User: Here is the target, a cold-shock protein from unclassified Deltaproteobacteria: MSKRVGRIRWFNAQKGYGFVLEDGQEDDIFLHYSAIQSPGYKVLEQGQRVVFWLEATDKGPVAHDVVPIEED

And here is the starting nanobody: QVQLQESGGGLVQAGGSLRLSCAASEHLESLSAVGWFRQAPGKEREFVAAIDISPSTTYYADSVKGRFTISRDNAKRTQYLQMSSLKPEDTAVYYCAALDYTDDGGGYDWSIYWGQGTQVTVSS

A model of the two together, with the target as the first chain:
Amino acid sequence: MSKRVGRIRWFNAQKGYGFVLEDGQEDDIFLHYSAIQSPGYKVLEQGQRVVFWLEATDKGPVAHDVVPIEED
Amino acid sequence: QVQLQESGGGLVQAGGSLRLSCAASEHLESLSAVGWFRQAPGKEREFVAAIDISPSTTYYADSVKGRFTISRDNAKRTQYLQMSSLKPEDTAVYYCAALDYTDDGGGYDWSIYWGQGTQVTVSS
Repeated sequence: MSKRVGRIRWFNAQKGYGFVLEDGQEDDIFLHYSAIQSPGYKVLEQGQRVVFWLEATDKGPVAHDVVPIEED
Repeated sequence: QVQLQESGGGLVQAGGSLRLSCAASEHLESLSAVGWFRQAPGKEREFVAAIDISPSTTYYADSVKGRFTISRDNAKRTQYLQMSSLKPEDTAVYYCAALDYTDDGGGYDWSIYWGQGTQVTVSS
């Protein structure tokens, strides 16, 4: 597994799921709120820059260890 | 389980408009999200727009924001993509999609259902 950088495509805070788009890619990556590693924050806004590990699964790519980061 | 059928694609001149429809075999309220993706020849499939069903919130790719509008009619089990100010770059096969997501507290599961696609061709 390798660390990736991307942005939150959209996130449903009430249901706890969403999608991440990796920089330079066009496929969305599924994100469950349990993968968010931000203390006190399990909700991410559309466009929020993140780093994460990508895992391929039978249903498609899934994000793990998602950490919000600042724009730079 | 969920079957989706797109309609409304076709050939249109740049600057024109089209409305795509996607009929579902299930009530939209029983789904978690519905949306549209597109794939141009030689490119990977890309996100276009989605509606979270509850709360009802819409999302758009930057490339279509302000030009495309996603909507739904729950009584008809149909979602729509209104496309305006079309550009040749919008030429693609458009797929409707539905997401069924379950979280029972001890784990989660998700399934994405896809339509067969409808061709949109925008001529300059």

What is the site like?

Reply: It lies mostly on the target's strands, which present the aromatic Trp10, Phe11, Tyr17, Phe19, Phe30 and His32, along with Asn12. Loops add Lys15, Glu26, Asp27, Gln46 and Lys59. The starting nanobody has no reliably predicted position on the target. Numbering is sequential along each chain, with no antibody scheme. All structures and binding outcomes here are computed, not measured.

User: My colleague thinks the binder edits Ser54Asp and Tyr101Phe weaken binding. Is that true?

Reply: No, predicted binding is comparable. Position 54 in CDR2 gains a negative charge and position 101 in CDR3 loses a hydroxyl, but the pose stays uncertain. The start remains the working design.

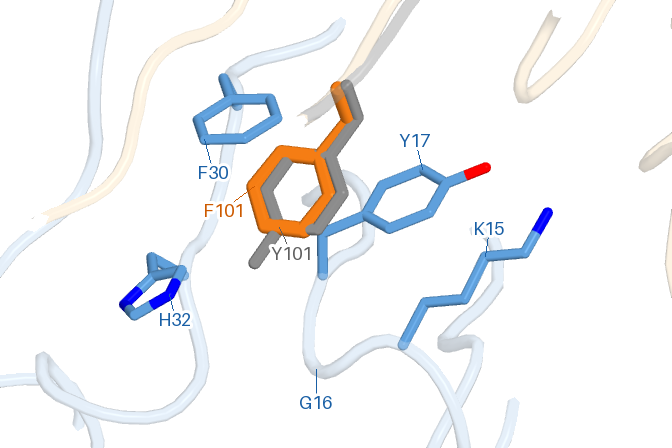
Tyr101Phe near target Tyr17, Phe30 and His32, with the old side chain gray, the new one orange and target residues blue. Here and below, any dashes link polar atoms that lie close in one sampled model; a bond that most other predictions lack is treated as absent in the text.

User: After Leu28Ile with Tyr101Phe, how well does it bind?

Reply: About as well as before, by prediction. A pose does emerge, with binder Phe101 against target Tyr17, Phe30 and His32, while Ile28 in CDR1 makes no lasting contact. Neither edit is kept.

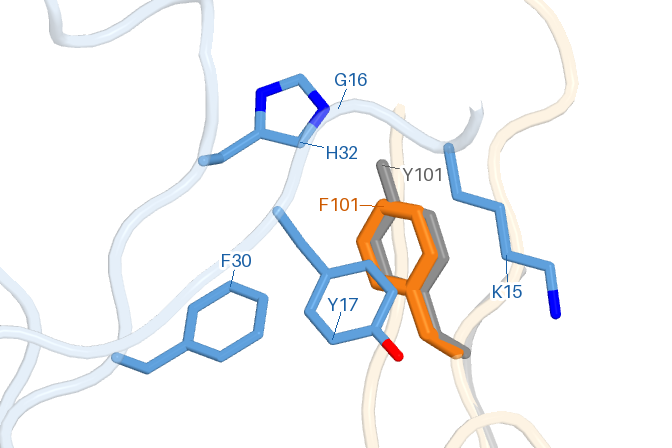
Tyr101Phe with target Tyr17, Phe30 and His32.

User: Do Pro55Gly and Tyr108Leu leave affinity intact?

Reply: No, predicted affinity drops. The edits free the CDR2 backbone and remove a CDR3 ring, but without a dependable pose I cannot say which matters. Both are discarded.

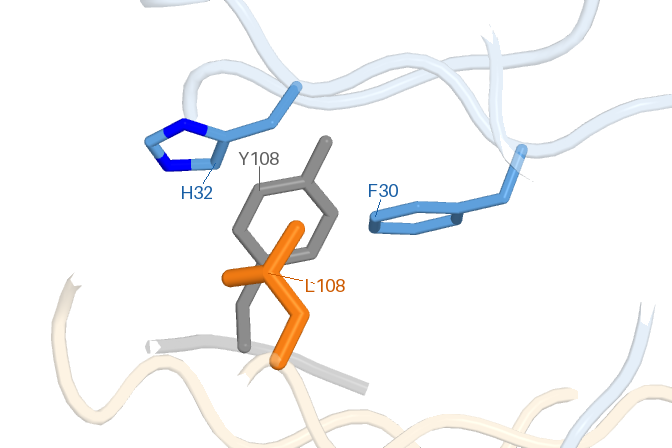
Tyr108Leu near target Phe30 and His32, with the old binder overlaid on the new pose.

User: Can Ser54Thr be regarded as beneficial?

Reply: No, it is predicted to be inconsequential here. The modelled Thr54 makes a backbone hydrogen bond to target Asn12, but that is not enough to replace the working design.

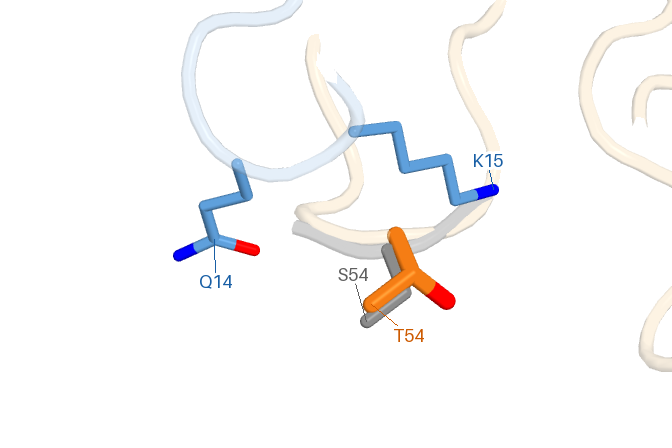
Ser54Thr near target Gln14 and Lys15.

User: I'm deciding whether to order Ser54Ala. Is it better or worse?

Reply: Neither, predicted binding is about the same. The pose is still unresolved, and nothing suggests the binder's serine hydroxyl matters at this stage. Ser54 stays.

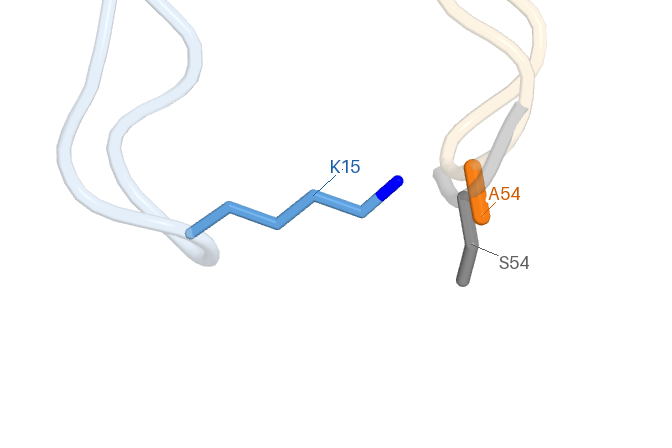
Ser54Ala near target Lys15.

User: Is my colleague right that Ser54Asp alone binds more poorly?

Reply: No, computed binding is comparable, again with no settled pose. The starting design seems indifferent to serine, threonine, alanine or aspartate here, and it remains the working design.

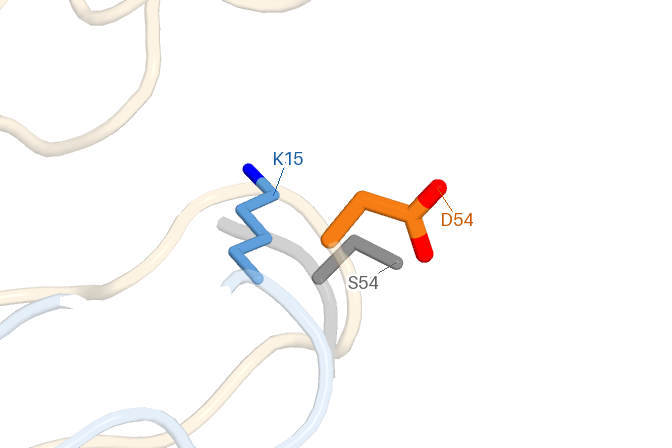
Ser54Asp near target Lys15.

User: How well does it bind after Tyr101Thr and Asp103Gly?

Reply: Less well, the prediction says. CDR3 loses a ring and a charge together, and neither version has a pose firm enough to explain the drop. The pair is set aside.

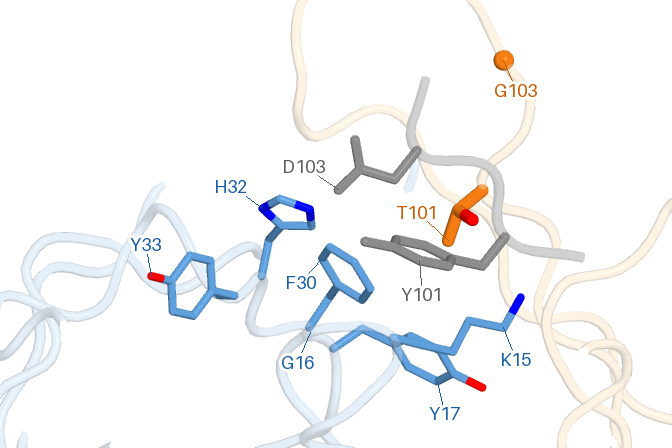
Tyr101Thr and Asp103Gly near target Tyr17, Phe30, His32 and Tyr33.

User: Does affinity survive Ala33Gln?

Reply: No, it is predicted to fall. A longer, polar side chain may fit badly at this CDR1 position, though there are no reliable contacts to confirm that. Binder Ala33 stays.

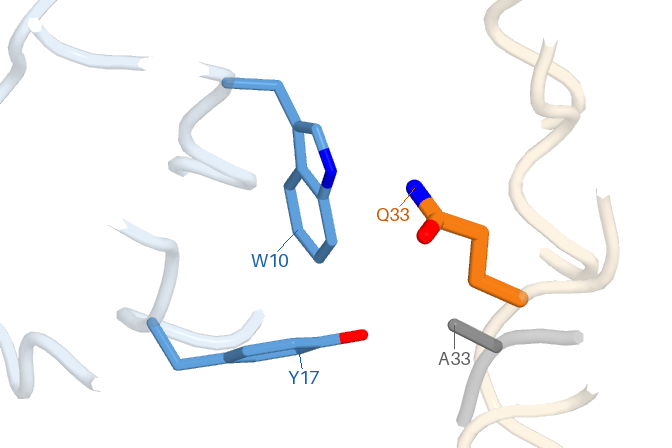
Ala33Gln near target Trp10 and Tyr17.

User: Are Tyr59Trp and Ile112Trp beneficial?

Reply: Yes, they are predicted to help, and the binder now takes a definite pose. Its Trp59 in CDR2 rests against target Trp10 and Gln46, and its Trp112 in CDR3 against target Phe19. Broad rings plausibly suit this flat aromatic face, although this round cannot divide the credit. Both enter the working design.

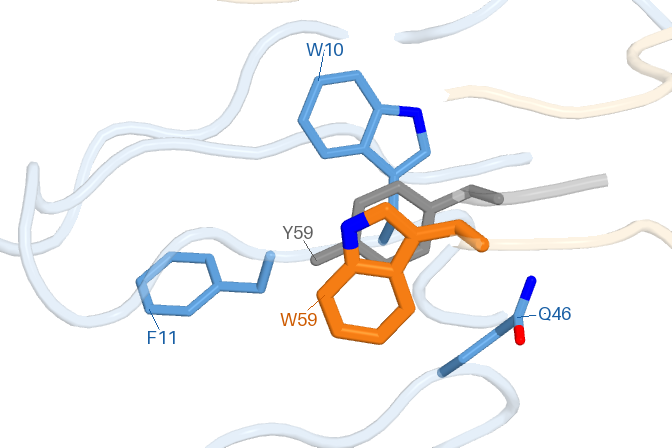
Tyr59Trp with target Trp10, Phe11 and Gln46.

User: Would a variant with Trp59Tyr and Thr102Ser bind better or worse?

Reply: Neither, it is modelled as about the same. Binder Tyr59 keeps target Trp10 and trades contact with target Gln46 for a hydrogen bond to the backbone of target Phe11. Binder Leu99 loses target Trp10, and position 102 in CDR3 has no consistent contact either way. The changes may offset one another, and neither edit is kept.

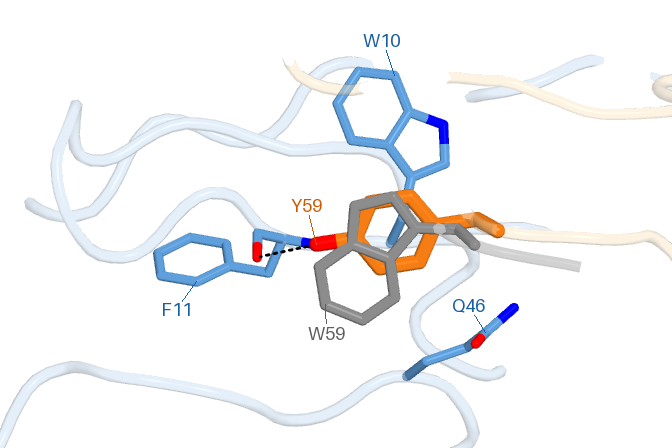
Trp59Tyr with target Trp10, Phe11 and Gln46.

User: My colleague expects Ser32Trp with Trp110Phe to bind more poorly. Do you agree?

Reply: Yes, predicted binding is far weaker and the pose becomes uncertain. Binder Trp110 in CDR3 spans target Phe19, Phe30, Lys59 and Val62, which a smaller ring may not cover. Binder Ser32 in CDR1 only grazes target Lys15 and Tyr17, but tryptophan could crowd them. Either edit could be responsible, and both are dropped.

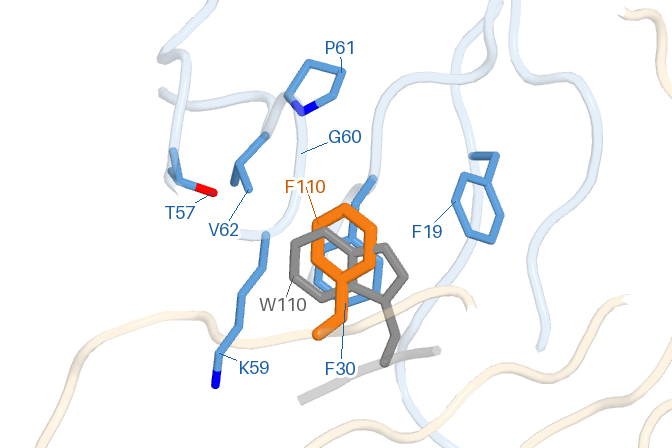
Trp110Phe with target Phe19, Phe30, Lys59 and Val62.

User: How does it bind after Tyr101Val and Trp110Met?

Reply: Far less well, by prediction, with no trustworthy pose. The working design keeps its Tyr101, which lies against target Tyr17, Phe30 and His32 and hydrogen-bonds to that histidine, as well as its Trp110. Valine and methionine are hydrophobic but lack flat faces, so ring shape probably matters, though neither loss is isolated.

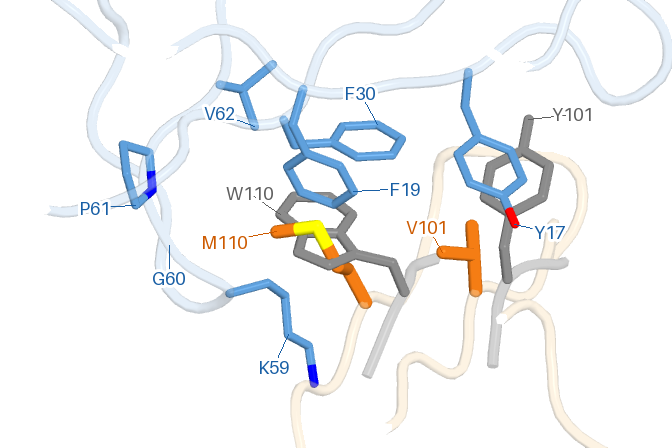
Trp110Met and Tyr101Val with target Tyr17, Phe19, Phe30 and Val62.

User: Is affinity intact with Val34Leu and Ser54Thr?

Reply: Predicted affinity actually increases. Binder Ser54 only brushes target Asn12 and Lys15, whereas Thr54 makes a backbone hydrogen bond to that asparagine. Position 34 in CDR1 has no regular target contact before or after. Binder Ala50 and Trp112 now reach target Trp10, while binder Asp52 leaves it. Ser54Thr alone is neutral in the starting design, so the gain may need Leu34 or the added tryptophans. Both edits carry forward.

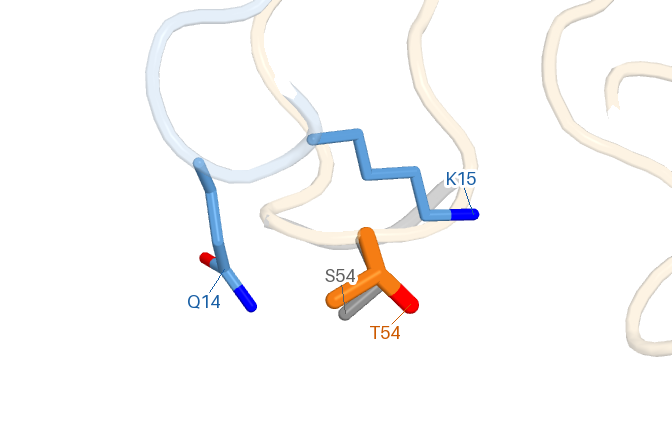
Ser54Thr near target Gln14 and Lys15.

User: Is Ala50Met beneficial?

Reply: No, it is computed to make little difference. Methionine at this CDR2 position touches target Trp10 as alanine does, but binder Ala33 and Trp112 lose that ring. An unfavorable approach between binder Glu46 and target Glu26 also disappears. The long side chain may displace as much as it adds, and it is not kept.

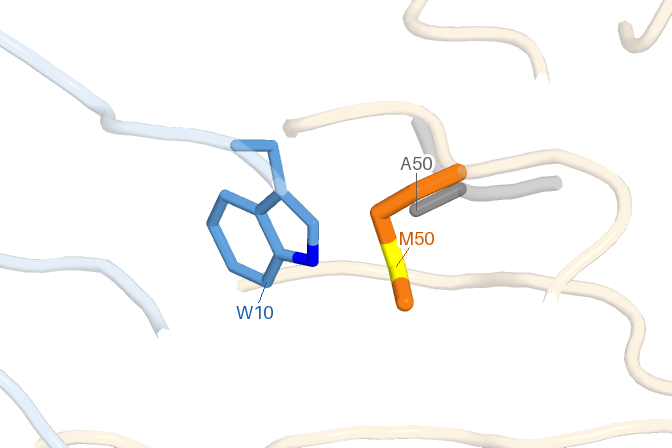
Ala50Met beside target Trp10.

User: If I order Ala50Val instead, is that better or worse?

Reply: Better, predicted binding improves. The partner is still target Trp10, and no other contacts change. Compact, branched valine probably fills the space better than alanine without disturbing its neighbors as methionine does. Val50 joins the working design.

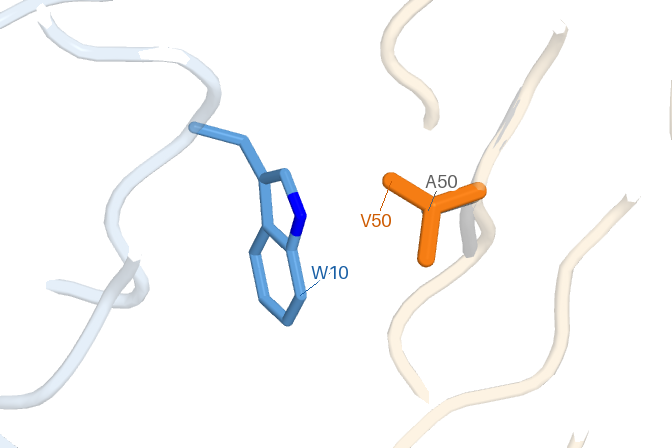
Ala50Val beside target Trp10.

User: My colleague suspects that Asp52Asn, Leu99Ala and Asp109Glu together weaken binding. Is that so?

Reply: Yes, predicted binding falls sharply and the pose is no longer reliable. In CDR2, binder Asp52 hydrogen-bonds to target Asn12. In CDR3, Leu99 nestles against target Trp10, Tyr17 and Phe19, and Asp109 forms a salt bridge with target Lys59. Removing a charge, shrinking a hydrophobic side chain and lengthening an acid could each contribute. All three are rejected.

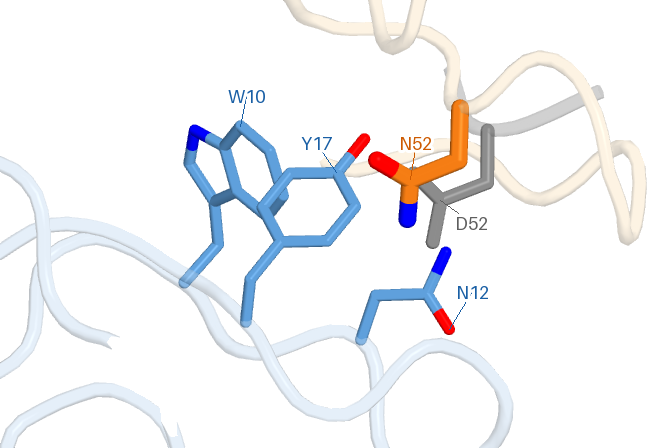
Asp52Asn near target Trp10, Asn12 and Tyr17.

User: After Leu31Phe and Ser56Gly, how well does it bind?

Reply: Better than before, according to the prediction. Neither position 31 in CDR1 nor 56 in CDR2 touches the target consistently, before or after, so contacts do not explain it. An effect on loop shape is possible. Both edits are kept.

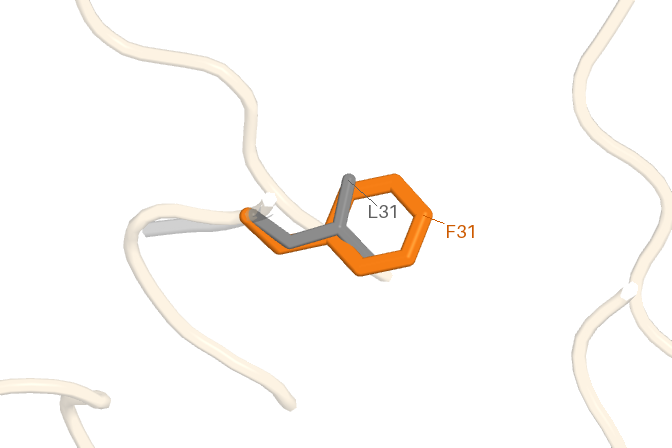
Leu31Phe, with no target residue close enough to draw.

User: Does Trp59Tyr on its own leave affinity intact?

Reply: No, predicted affinity drops. Binder Trp59 now lies against target Trp10, Phe11 and Gln46. Tyrosine keeps Trp10 and Gln46 but swaps packing on Phe11 for a hydrogen bond to its backbone. Binder Asp52 also loses its hydrogen bond to target Asn12 and meets target Trp10 instead. Since this edit is tolerated earlier alongside Thr102Ser, the larger ring's advantage seems to depend on its surroundings. Trp59 stays.

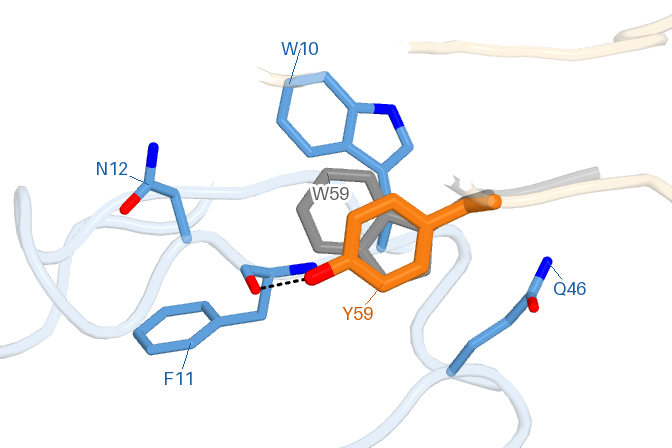
Trp59Tyr with target Trp10, Phe11, Asn12 and Gln46.

User: Can Glu29Asp, Thr57Asn and Ser111Arg be regarded as beneficial?

Reply: Yes, together they improve predicted binding. They sit in CDR1, CDR2 and CDR3 respectively, and none holds a target contact in either form. Binder Tyr101 regains its hydrogen bond to target His32, which hints at an indirect effect that cannot be assigned to one edit. All three are kept.

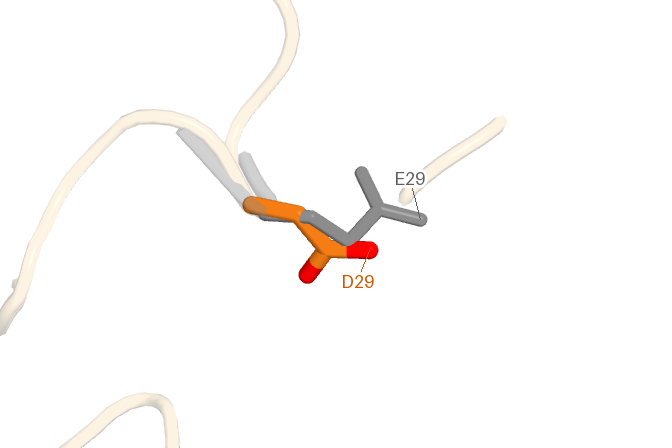
Glu29Asp, with no target residue near enough to be shown.

User: Which design is best overall?

Reply: The one from that round, which is predicted to bind far better than the start and has a confidently modelled interface. It carries Glu29Asp, Leu31Phe, Val34Leu, Ala50Val, Ser54Thr, Ser56Gly, Thr57Asn, Tyr59Trp, Ser111Arg and Ile112Trp.

Its sequence is: QVQLQESGGGLVQAGGSLRLSCAASEHLDSFSALGWFRQAPGKEREFVAVIDITPGNTWYADSVKGRFTISRDNAKRTQYLQMSSLKPEDTAVYYCAALDYTDDGGGYDWRWYWGQGTQVTVSS

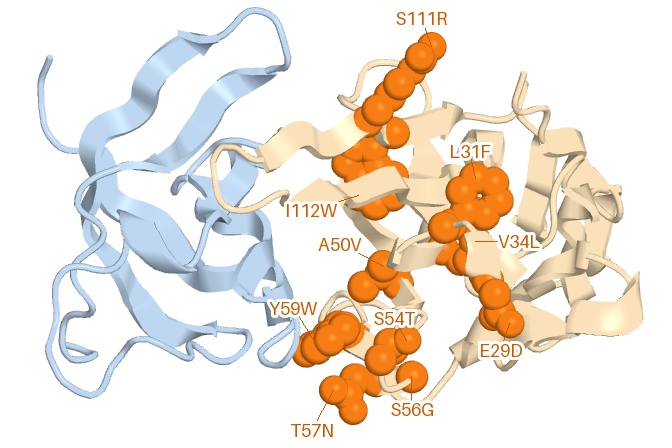
The final complex, with the target pale blue, the binder pale orange and side chains that differ from the start as orange spheres.

User: So what does this target want from a binder?

Reply: The predictions favor covering its aromatic face with rings and well-fitted hydrophobic side chains. Target Trp10 is surrounded by binder Phe47, Val50, Trp59, Leu99 and Trp112, with the clearest support for compact valine at 50 and, in the later design, tryptophan at 59. Binder Trp110 and Trp112 cover target Phe19, while binder Tyr101, Tyr108 and Trp110 meet target Phe30.

Polar partners complete the modelled interface. Binder Asp52 and the backbone contact at Thr54 engage target Asn12, binder Tyr101 and Asp103 hydrogen-bond to target His32, and binder Asp109 pairs with target Lys59. Binder Glu44 and Glu46 remain near the like-charged target Asp27 and Glu26, a possible weakness that no edit tests.

The predictions argue against glutamine at binder position 33 and give no reward for methionine at 50. They also disfavor shrinking binder Leu99 or Trp110, or removing the rings at 101 and 108, although that evidence comes only from combined edits.